Engineer: The target is NPC intracellular cholesterol transporter 2 from Gekko japonicus: MWALKLTLLLAVGCAVMADPVKFLDCGSKDGNINEVNVSPCPSEPCVLQKGQSYTVNVTFSSKINSQGSKAKVYGELLHVPIAFPLDQPDGCKCGIQCPIETGHSYTYLNKLPVKTEYPSLKLVVRWELLDDQDQMLFCWRIPVQITG

The starting minibinder is: GEYNMSDLKQVEASDEYKERFLKKFLGLDLSEVSEIDFYSNKIDGNEVVFVQYDLKGEDPGEAAWNLDDKQLKFNVDEVEDEEKKALLKELLQ

A model of the two together, with the target as the first chain:
Amino acid sequence: MWALKLTLLLAVGCAVMADPVKFLDCGSKDGNINEVNVSPCPSEPCVLQKGQSYTVNVTFSSKINSQGSKAKVYGELLHVPIAFPLDQPDGCKCGIQCPIETGHSYTYLNKLPVKTEYPSLKLVVRWELLDDQDQMLFCWRIPVQITG
Amino acid sequence: GEYNMSDLKQVEASDEYKERFLKKFLGLDLSEVSEIDFYSNKIDGNEVVFVQYDLKGEDPGEAAWNLDDKQLKFNVDEVEDEEKKALLKELLQ
């Protein structure tokens, strides 16, 4: 009885949100990234379907104090940054209780909308969260493939 | 600049065009390539072409982290080789 309930709970957890993605840090000067999770992403590189939105969960700690935070997302082609708009660019509305305090850990939760007009291609997604001084609390890059 | 994903467009190319492009730009035959795709964007009145290709036998996961090694970018008007420039202009017709 006990073991069956635990097994069911673990199976659900593992099937949905268990596997963080491999990423490259791109200059998280004012923070430290713990994990990046993208869902669904059953295998890497993450395949992103046009017309779908993907849940992004970043756990990190801050090295600074900041009243606000602002996210910017780019698709990169040969290091050319191409804007990848977010519906909610204010990190303080994405699970971070602002003001951000040095030494504290936070969970950033947002969605990456993949619009139907985007081309099918391979690119690197770069995700920045900026503090009040426009410095990066985190910056990470992952390869993806947009399809549909 | 501040390009947007919505402004980037895929350009269709025949196998005959792909073969000429691969030979002229990369010294490759179509048989050495598992995929080649072309994209255009108009930037400040200038046309830019992006090219992505994969070689046969590459590990997809490893290739994804080395994407820059399999990409080309051209500002068409700045291309000095007249044959290459003409080939890029043909793609965009």
């Amino acid at each position: 009885m006990w073991a069956l309930k635990l097994t069911l709970l673990l199976a659900v957890g593992c099937a949905v949100m268990a596997d963080p993605v491999k990423f490259l840090d791109c200059g998280s000067k004012d923070g430290n990234i713990n994990e990046v999770n993208v869902s669904p992403c059953p295998s890497e590189p993450c395949v992103l379907q046009k017309g779908q939105s993907y849940t992004v969960n970043v756990t990190f700690s801050s090295k600074i104090n900041s009243q606000g935070s602002k996210a910017k997302v780019y698709g990169e082609l040969l290091h050319v940054p191409i804007a990848f708009p977010l519906d909610q660019p204010d990190g303080c509305k994405c699970g971070i209780q602002c003001p951000i305090e040095t030494g504290h850990s936070y969970t950033y939760l947002n969605k990456l909308p993949v619009k139907t007009e985007y081309p099918s291609l391979k690119l690197v997604v770069r995700w920045e969260l900026l503090d009040d001084q426009d410095q990066m609390l985190f910056c990470w890059r992952i390869p993806v493939q947009i399809t549909g | 600049g501040e390009y947007n994903m919505s402004d980037l467009k895929q350009v269709e190319a025949s196998d005959e065009y792909k073969e000429r492009f691969l030979k002229k730009f990369l010294g490759l035959d179509l048989s050495e390539v598992s995929e080649i795709d072309f994209y255009s964007n108009k930037i400040d009145g200038n046309e830019v072409v992006f090219v992505q290709y994969d070689l046969k036998g590459e590990d997809p996961g490893e290739a994804a982290w080395n994407l820059d090694d399999k990409q080309l970018k051209f500002n068409v008007d700045e291309v000095e080789d007249e044959e290459k420039k003409a080939l890029l202009k043909e793609l965009l017709q």

Analyst: All structures and outcomes here are computed predictions, untested by experiment.

Engineer: In the first round, what comes of changing the binder's Asp29 to Glu, Leu55 to Pro and Phe74 to Pro?

Analyst: Together they are predicted to improve binding, and they carry forward. Pro74 rests against the target's His79 and Val80, where Phe74 had no lasting contact; positions 29 and 55 have none before or after. The binder also shifts, bringing its Glu62 onto target Leu78 and losing contact with target Lys22, Pro45 and Pro143. Proline may stiffen the loop usefully, but no single substitution can be credited.

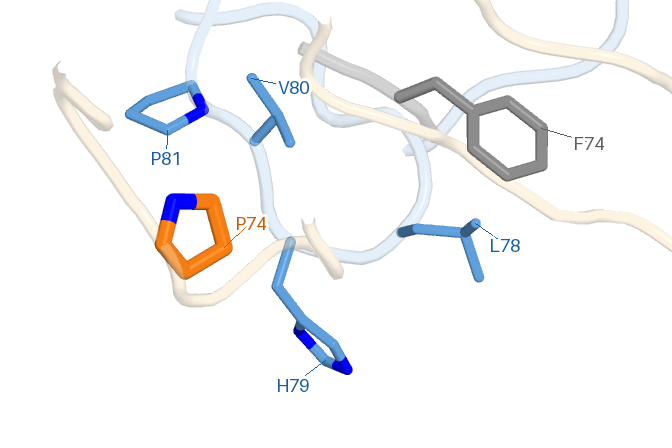
Binder Phe74 to Pro, with the old binder overlaid on the new pose, the old side chain gray, the new one orange, and target Leu78, His79, Val80 and Pro81 blue. In every panel, a dashed line is a polar contact in that particular model; the discussion ignores those that don't recur across predictions.

Engineer: What about Ala63 to Val, in the binder's third strand?

Analyst: It is predicted to be harmless but no help, so Ala63 stays. Either side chain only grazes target Leu78.

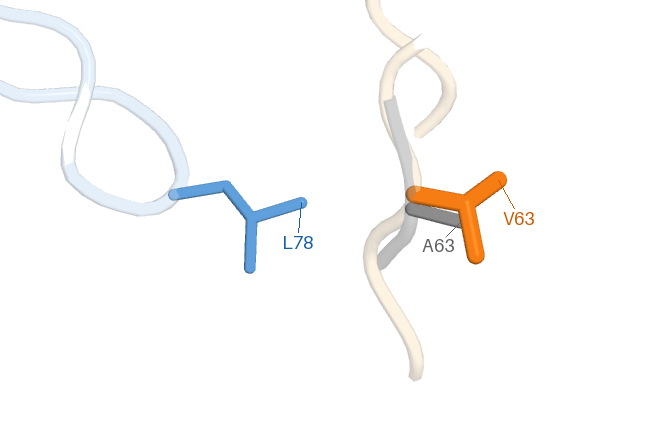
Binder Ala63 to Val beside target Leu78.

Engineer: And Lys73 to Tyr, in a binder loop?

Analyst: This is expected to enhance affinity, and it joins the best design so far. Lysine only brushed target Pro81, whereas tyrosine lies against both Val80 and Pro81. A flat ring probably suits that nonpolar patch better than a flexible, charged chain. Elsewhere, binder Tyr3 trades its contact with target Val80 for a hydrogen bond to the Pro81 backbone, and binder Asn4 settles against target Ala83 and Pro85.

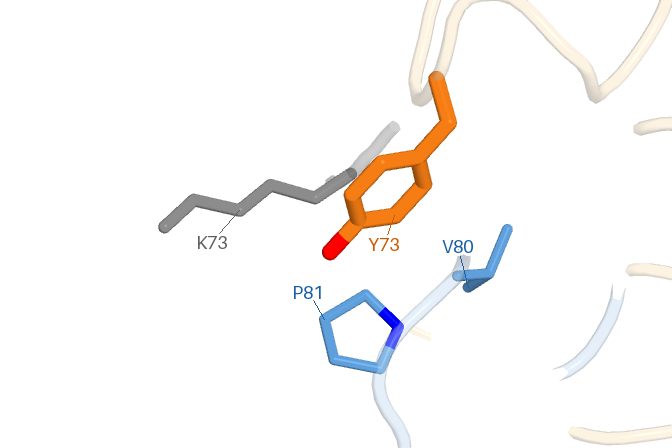
Binder Lys73 to Tyr near target Val80 and Pro81, with the old binder overlaid on the new pose.

Engineer: How does the binder fare with Leu8 to Met, Phe50 to Leu, Glu62 to Phe and Val76 to Met?

Analyst: The set is predicted to impair binding severely and is dropped. Binder Leu8 and Phe50 covered a hydrophobic surface made of target Leu77, Val80, Ile82 and Pro119, while binder Glu62 met target Leu78. That fit may be disrupted, but the variant cannot be placed reliably, so its contacts are unknown.

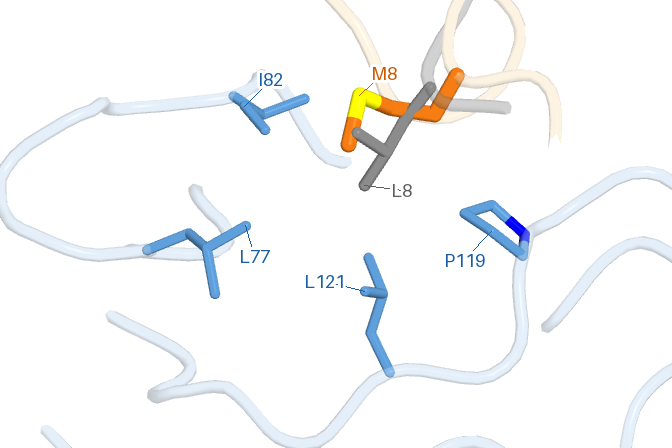
Binder Leu8 to Met with target Leu77, Ile82, Pro119 and Leu121.

Engineer: Suppose the binder takes Tyr3 to Trp, Ala63 to Phe and Asn75 to Ile.

Analyst: That is expected to reduce affinity sharply, so none is kept. Binder Tyr3 and Asn75 hydrogen-bonded to the target backbone at Pro81 and Leu78, respectively. Both bonds disappear, although Trp3 makes a backbone bond with target Ala83. Binder Leu8 also leaves target Leu77 and Ile82, suggesting that the added bulk unsettles existing packing.

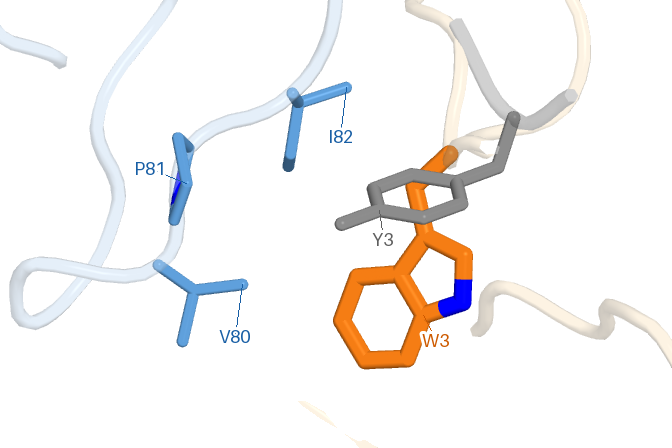
Binder Tyr3 to Trp beside target Val80, Pro81 and Ile82.

Engineer: What of Leu8 to Ile, Tyr39 to Phe and Tyr73 to Leu in the binder?

Analyst: This round is predicted to be very harmful and is set aside. Phe39, in the first strand, still touches target Pro119, Ser120 and Leu121, but lacks tyrosine's hydroxyl and loses the bond to the Ser120 backbone. Leu73 gives up target Val80 and Pro81, and Ile8 swaps target Leu77 for Leu121. Any of these could contribute.

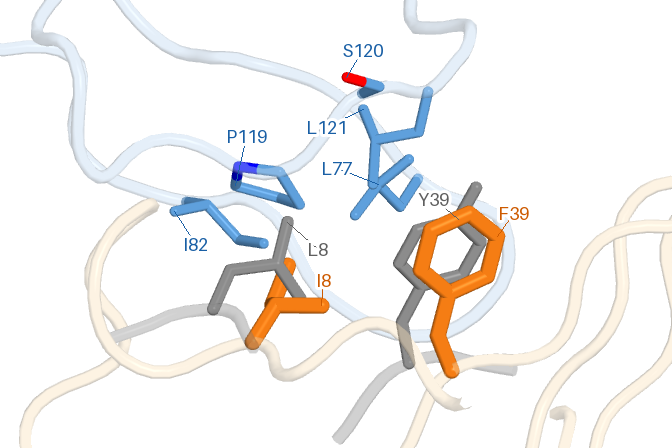
Binder Leu8 to Ile and Tyr39 to Phe with target Leu77, Ile82, Pro119, Ser120 and Leu121.

Engineer: And the binder's Tyr3 to Phe, Tyr39 to Met and Val76 to Ile?

Analyst: They are predicted to impair binding greatly and are discarded. Phe3 and Met39 retain nonpolar contacts, but the tyrosines' bonds to the target backbone at Pro81 and Ser120 vanish. Ile76 finds no stable partner. New bonds, including one from binder Gln10 to target Ser120, apparently fail to compensate.

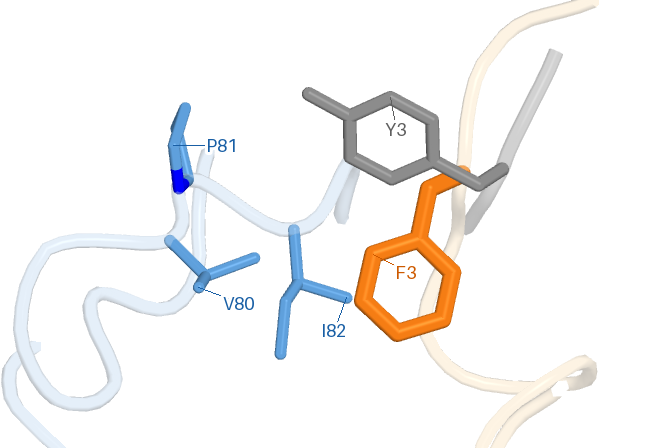
Binder Tyr3 to Phe near target Val80, Pro81 and Ile82.

Engineer: What happens with binder substitutions Asn4 to Tyr, Ser6 to Glu, Glu62 to Tyr and Asn75 to Arg?

Analyst: A large reduction in affinity is expected, so the best design so far stands. No dependable arrangement of the complex emerges. Binder Ser6 hydrogen-bonded to target Glu117, which a glutamate might repel, but the other positions also had contacts to lose, at target Ala83, Pro85 and Leu78.

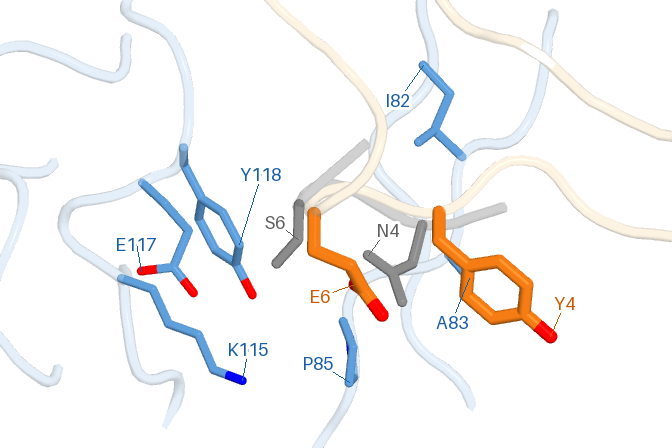
Binder Ser6 to Glu and Asn4 to Tyr with target residues including Ala83, Pro85 and Glu117.

Engineer: How about Tyr3 to Met, Leu8 to Trp and Tyr73 to Val in the binder's loops?

Analyst: These are predicted to be strongly harmful and are left out. Met3 loses the bond to target Pro81, Trp8 exchanges target Ile82 for Leu78, and Val73 holds no steady contact. The backbone bond between binder Met5 and target Ala83 also breaks, perhaps because tryptophan crowds the segment.

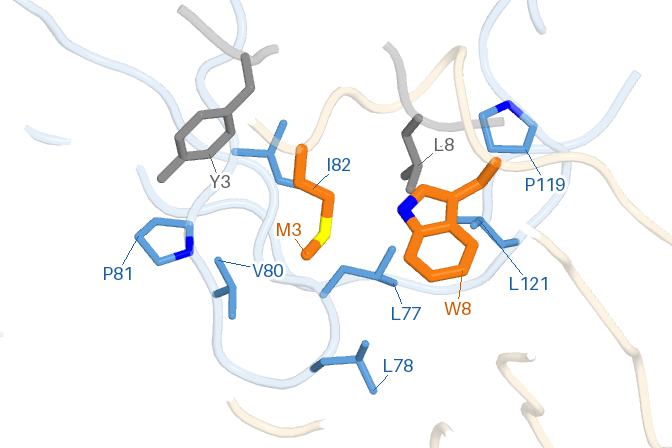
Binder Leu8 to Trp and Tyr3 to Met with target residues including Leu77, Leu78, Pro81 and Ile82.

Engineer: What does binder Gln71 to Glu do alone?

Analyst: It is expected to reduce affinity substantially, so Gln71 remains. Neither loop residue consistently touches the target. Binder Tyr3, Asn4 and Leu8 lose interactions with target Pro81, Ala83 and Ile82, respectively, but the contacts do not explain why the added charge would cause that.

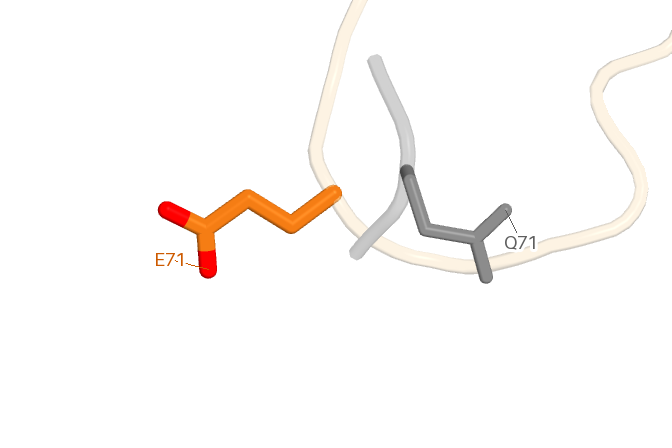
Binder Gln71 to Glu, with no target residue near enough to draw.

Engineer: And Asn4 to Leu, Gln52 to Asn, Tyr73 to Met and Asn75 to Thr on the binder?

Analyst: Binding is predicted to be heavily impaired, and none carries forward. Leu4 only skims the target where Asn4 sat against it. The shorter Asn52 keeps the bond to target Lys122's backbone but loses the packing, and Met73 reaches target Val80 without Pro81. Thr75 preserves the bond to target Leu78, so thinner contact elsewhere seems the likelier cause.

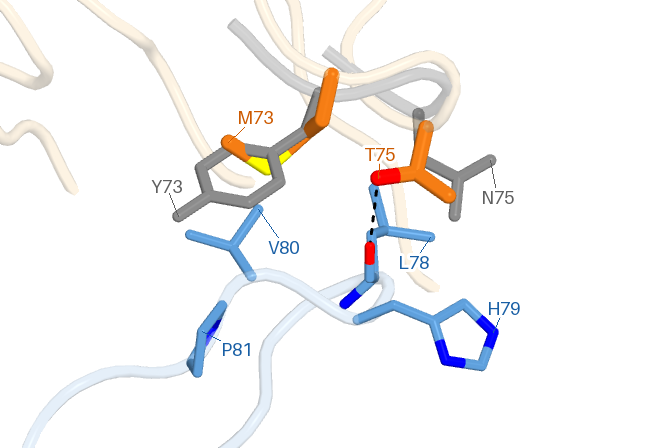
Binder Asn75 to Thr and Tyr73 to Met beside target Leu78, His79, Val80 and Pro81.

Engineer: What follows from the binder's Met5 to Gln, Ser6 to Arg and Val76 to Phe?

Analyst: The combination is predicted to be very harmful and is rejected. Binder Met5 nestled among target Ile82, Phe84, Tyr118 and Leu123, a hydrophobic site that probably disfavors polar glutamine. Binder Ser6's bond to target Glu117 is also at risk. With no trustworthy placement of the variant, both explanations are tentative.

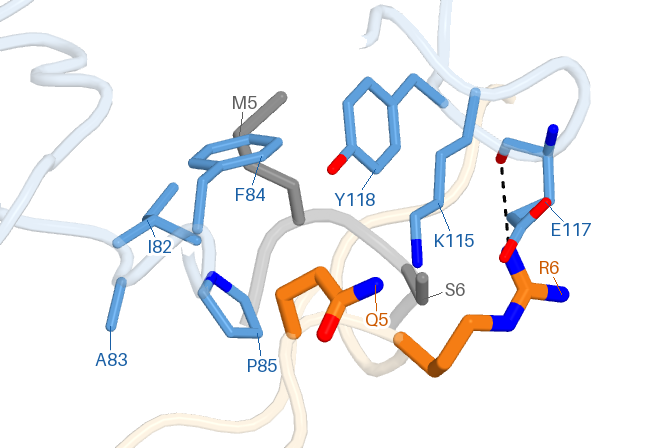
Binder Met5 to Gln and Ser6 to Arg with target residues including Ile82, Phe84, Glu117 and Tyr118.

Engineer: What if the binder has Met5 to Phe, Leu8 to Arg, Glu62 to Lys and Tyr73 to Trp?

Analyst: Greatly reduced affinity is expected, so these are dropped. How this variant docks is uncertain. Arg8 would bring charge to where leucine met target Leu77, Ile82 and Pro119, and the bulkier Phe5 and Trp73 may not fit.

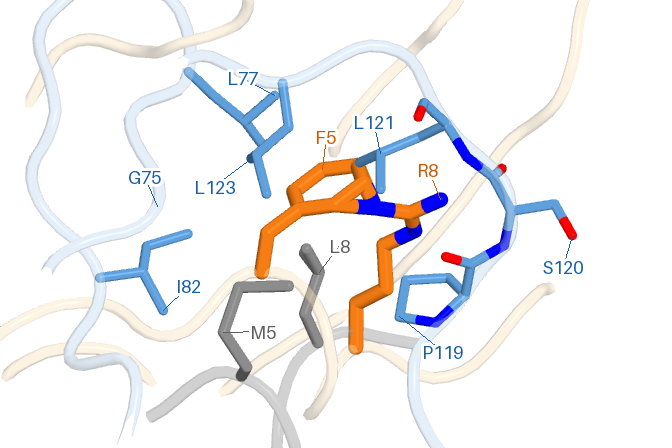
Binder Met5 to Phe and Leu8 to Arg, overlaid on the earlier pose, with target residues including Leu77, Ile82, Pro119 and Leu123.

Engineer: How do Asn41 to Leu, Ala63 to Val, Asn75 to Gly and Glu80 to Lys affect the binder?

Analyst: They are predicted to improve binding, giving a new best design so far. Leu41, in the first strand, presses against target Ile82, which asparagine hardly reached. Gly75 gives up the bond to target Leu78, Val63 only grazes that residue, and position 80 still has no lasting contact. The added hydrophobic packing is a plausible cause, though Leu41 is never tested alone.

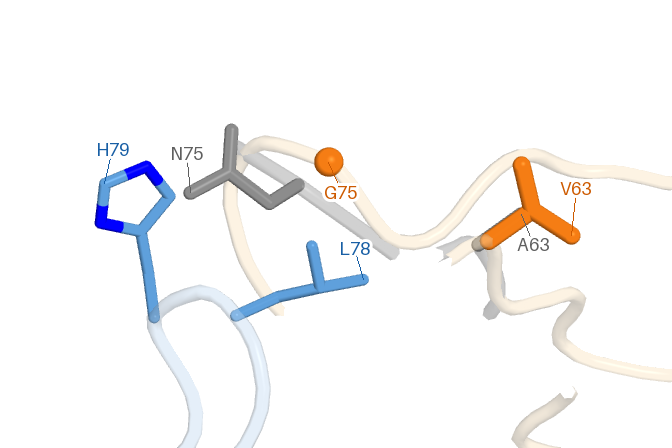
Binder Asn75 to Gly and Ala63 to Val near target Leu78 and His79.

Engineer: And Tyr39 to Arg, Phe50 to Trp, Gln52 to Asn and Glu62 to Asn, across the binder's strands?

Analyst: This round is predicted to impair binding severely and is not kept. Arg39 trades the backbone bond at target Ser120 for one at Glu117 and nears target Lys50, a like charge. Trp50 spreads over more hydrophobic surface, but Asn62 loosens from target Leu78. Target Lys122 loses both its hydrogen bond with binder position 52 and its salt bridge with binder Asp54. The losses and repulsion probably outweigh the extra packing.

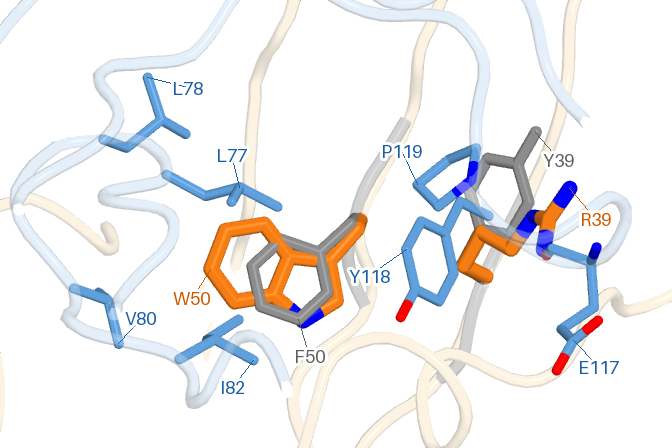
Binder Tyr39 to Arg and Phe50 to Trp, with the old binder overlaid on the new pose, near target residues including Leu77, Val80, Glu117 and Pro119.

Engineer: Which design is best overall?

Analyst: The one combining Asp29 to Glu, Asn41 to Leu, Leu55 to Pro, Ala63 to Val, Lys73 to Tyr, Phe74 to Pro, Asn75 to Gly and Glu80 to Lys. Its interface is confidently modelled, and its affinity is expected to be greatly enhanced over the start.

Its sequence is: GEYNMSDLKQVEASDEYKERFLKKFLGLELSEVSEIDFYSLKIDGNEVVFVQYDPKGEDPGEVAWNLDDKQLYPGVDEVKDEEKKALLKELLQ

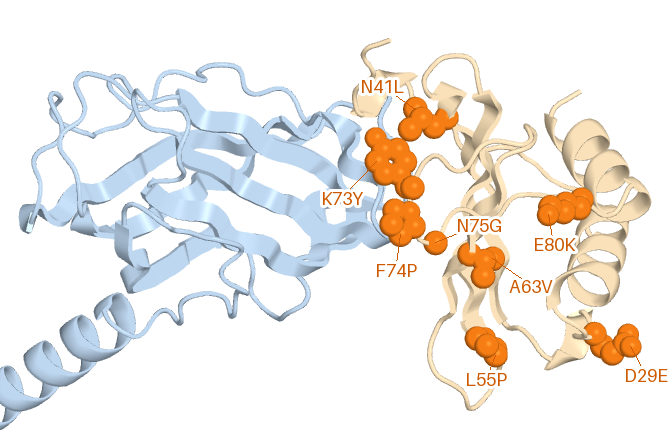
The final complex, with the target pale blue, the binder pale orange and side chains that differ from the start as orange spheres.

Engineer: What does this target want from a binder?

Analyst: The predictions favor close nonpolar cover of target residues 77 to 85 and 118 to 123. On the binder, that means a flexible hydrophobic Met5, aliphatic Leu8 and Leu41, and aromatic Phe50 and Tyr73. Only Tyr73's benefit is isolated; the other preferences are inferred from contacts and grouped substitutions.

They also favor polar anchors around that surface. Binder Tyr3, Met5, Tyr39 and Gln52 hydrogen-bond to the target backbone at Pro81, Ala83, Ser120 and Lys122, respectively, Met5 through its own backbone. The binder's small Ser6 bonds to target Glu117, and its acidic Asp54 pairs with target Lys122.

The predictions argue against removing those tyrosine hydroxyls, shortening binder Gln52, putting polar or bulkier side chains at binder positions 5 and 8, or placing glutamate at binder position 71, even though it has no steady contact with the target.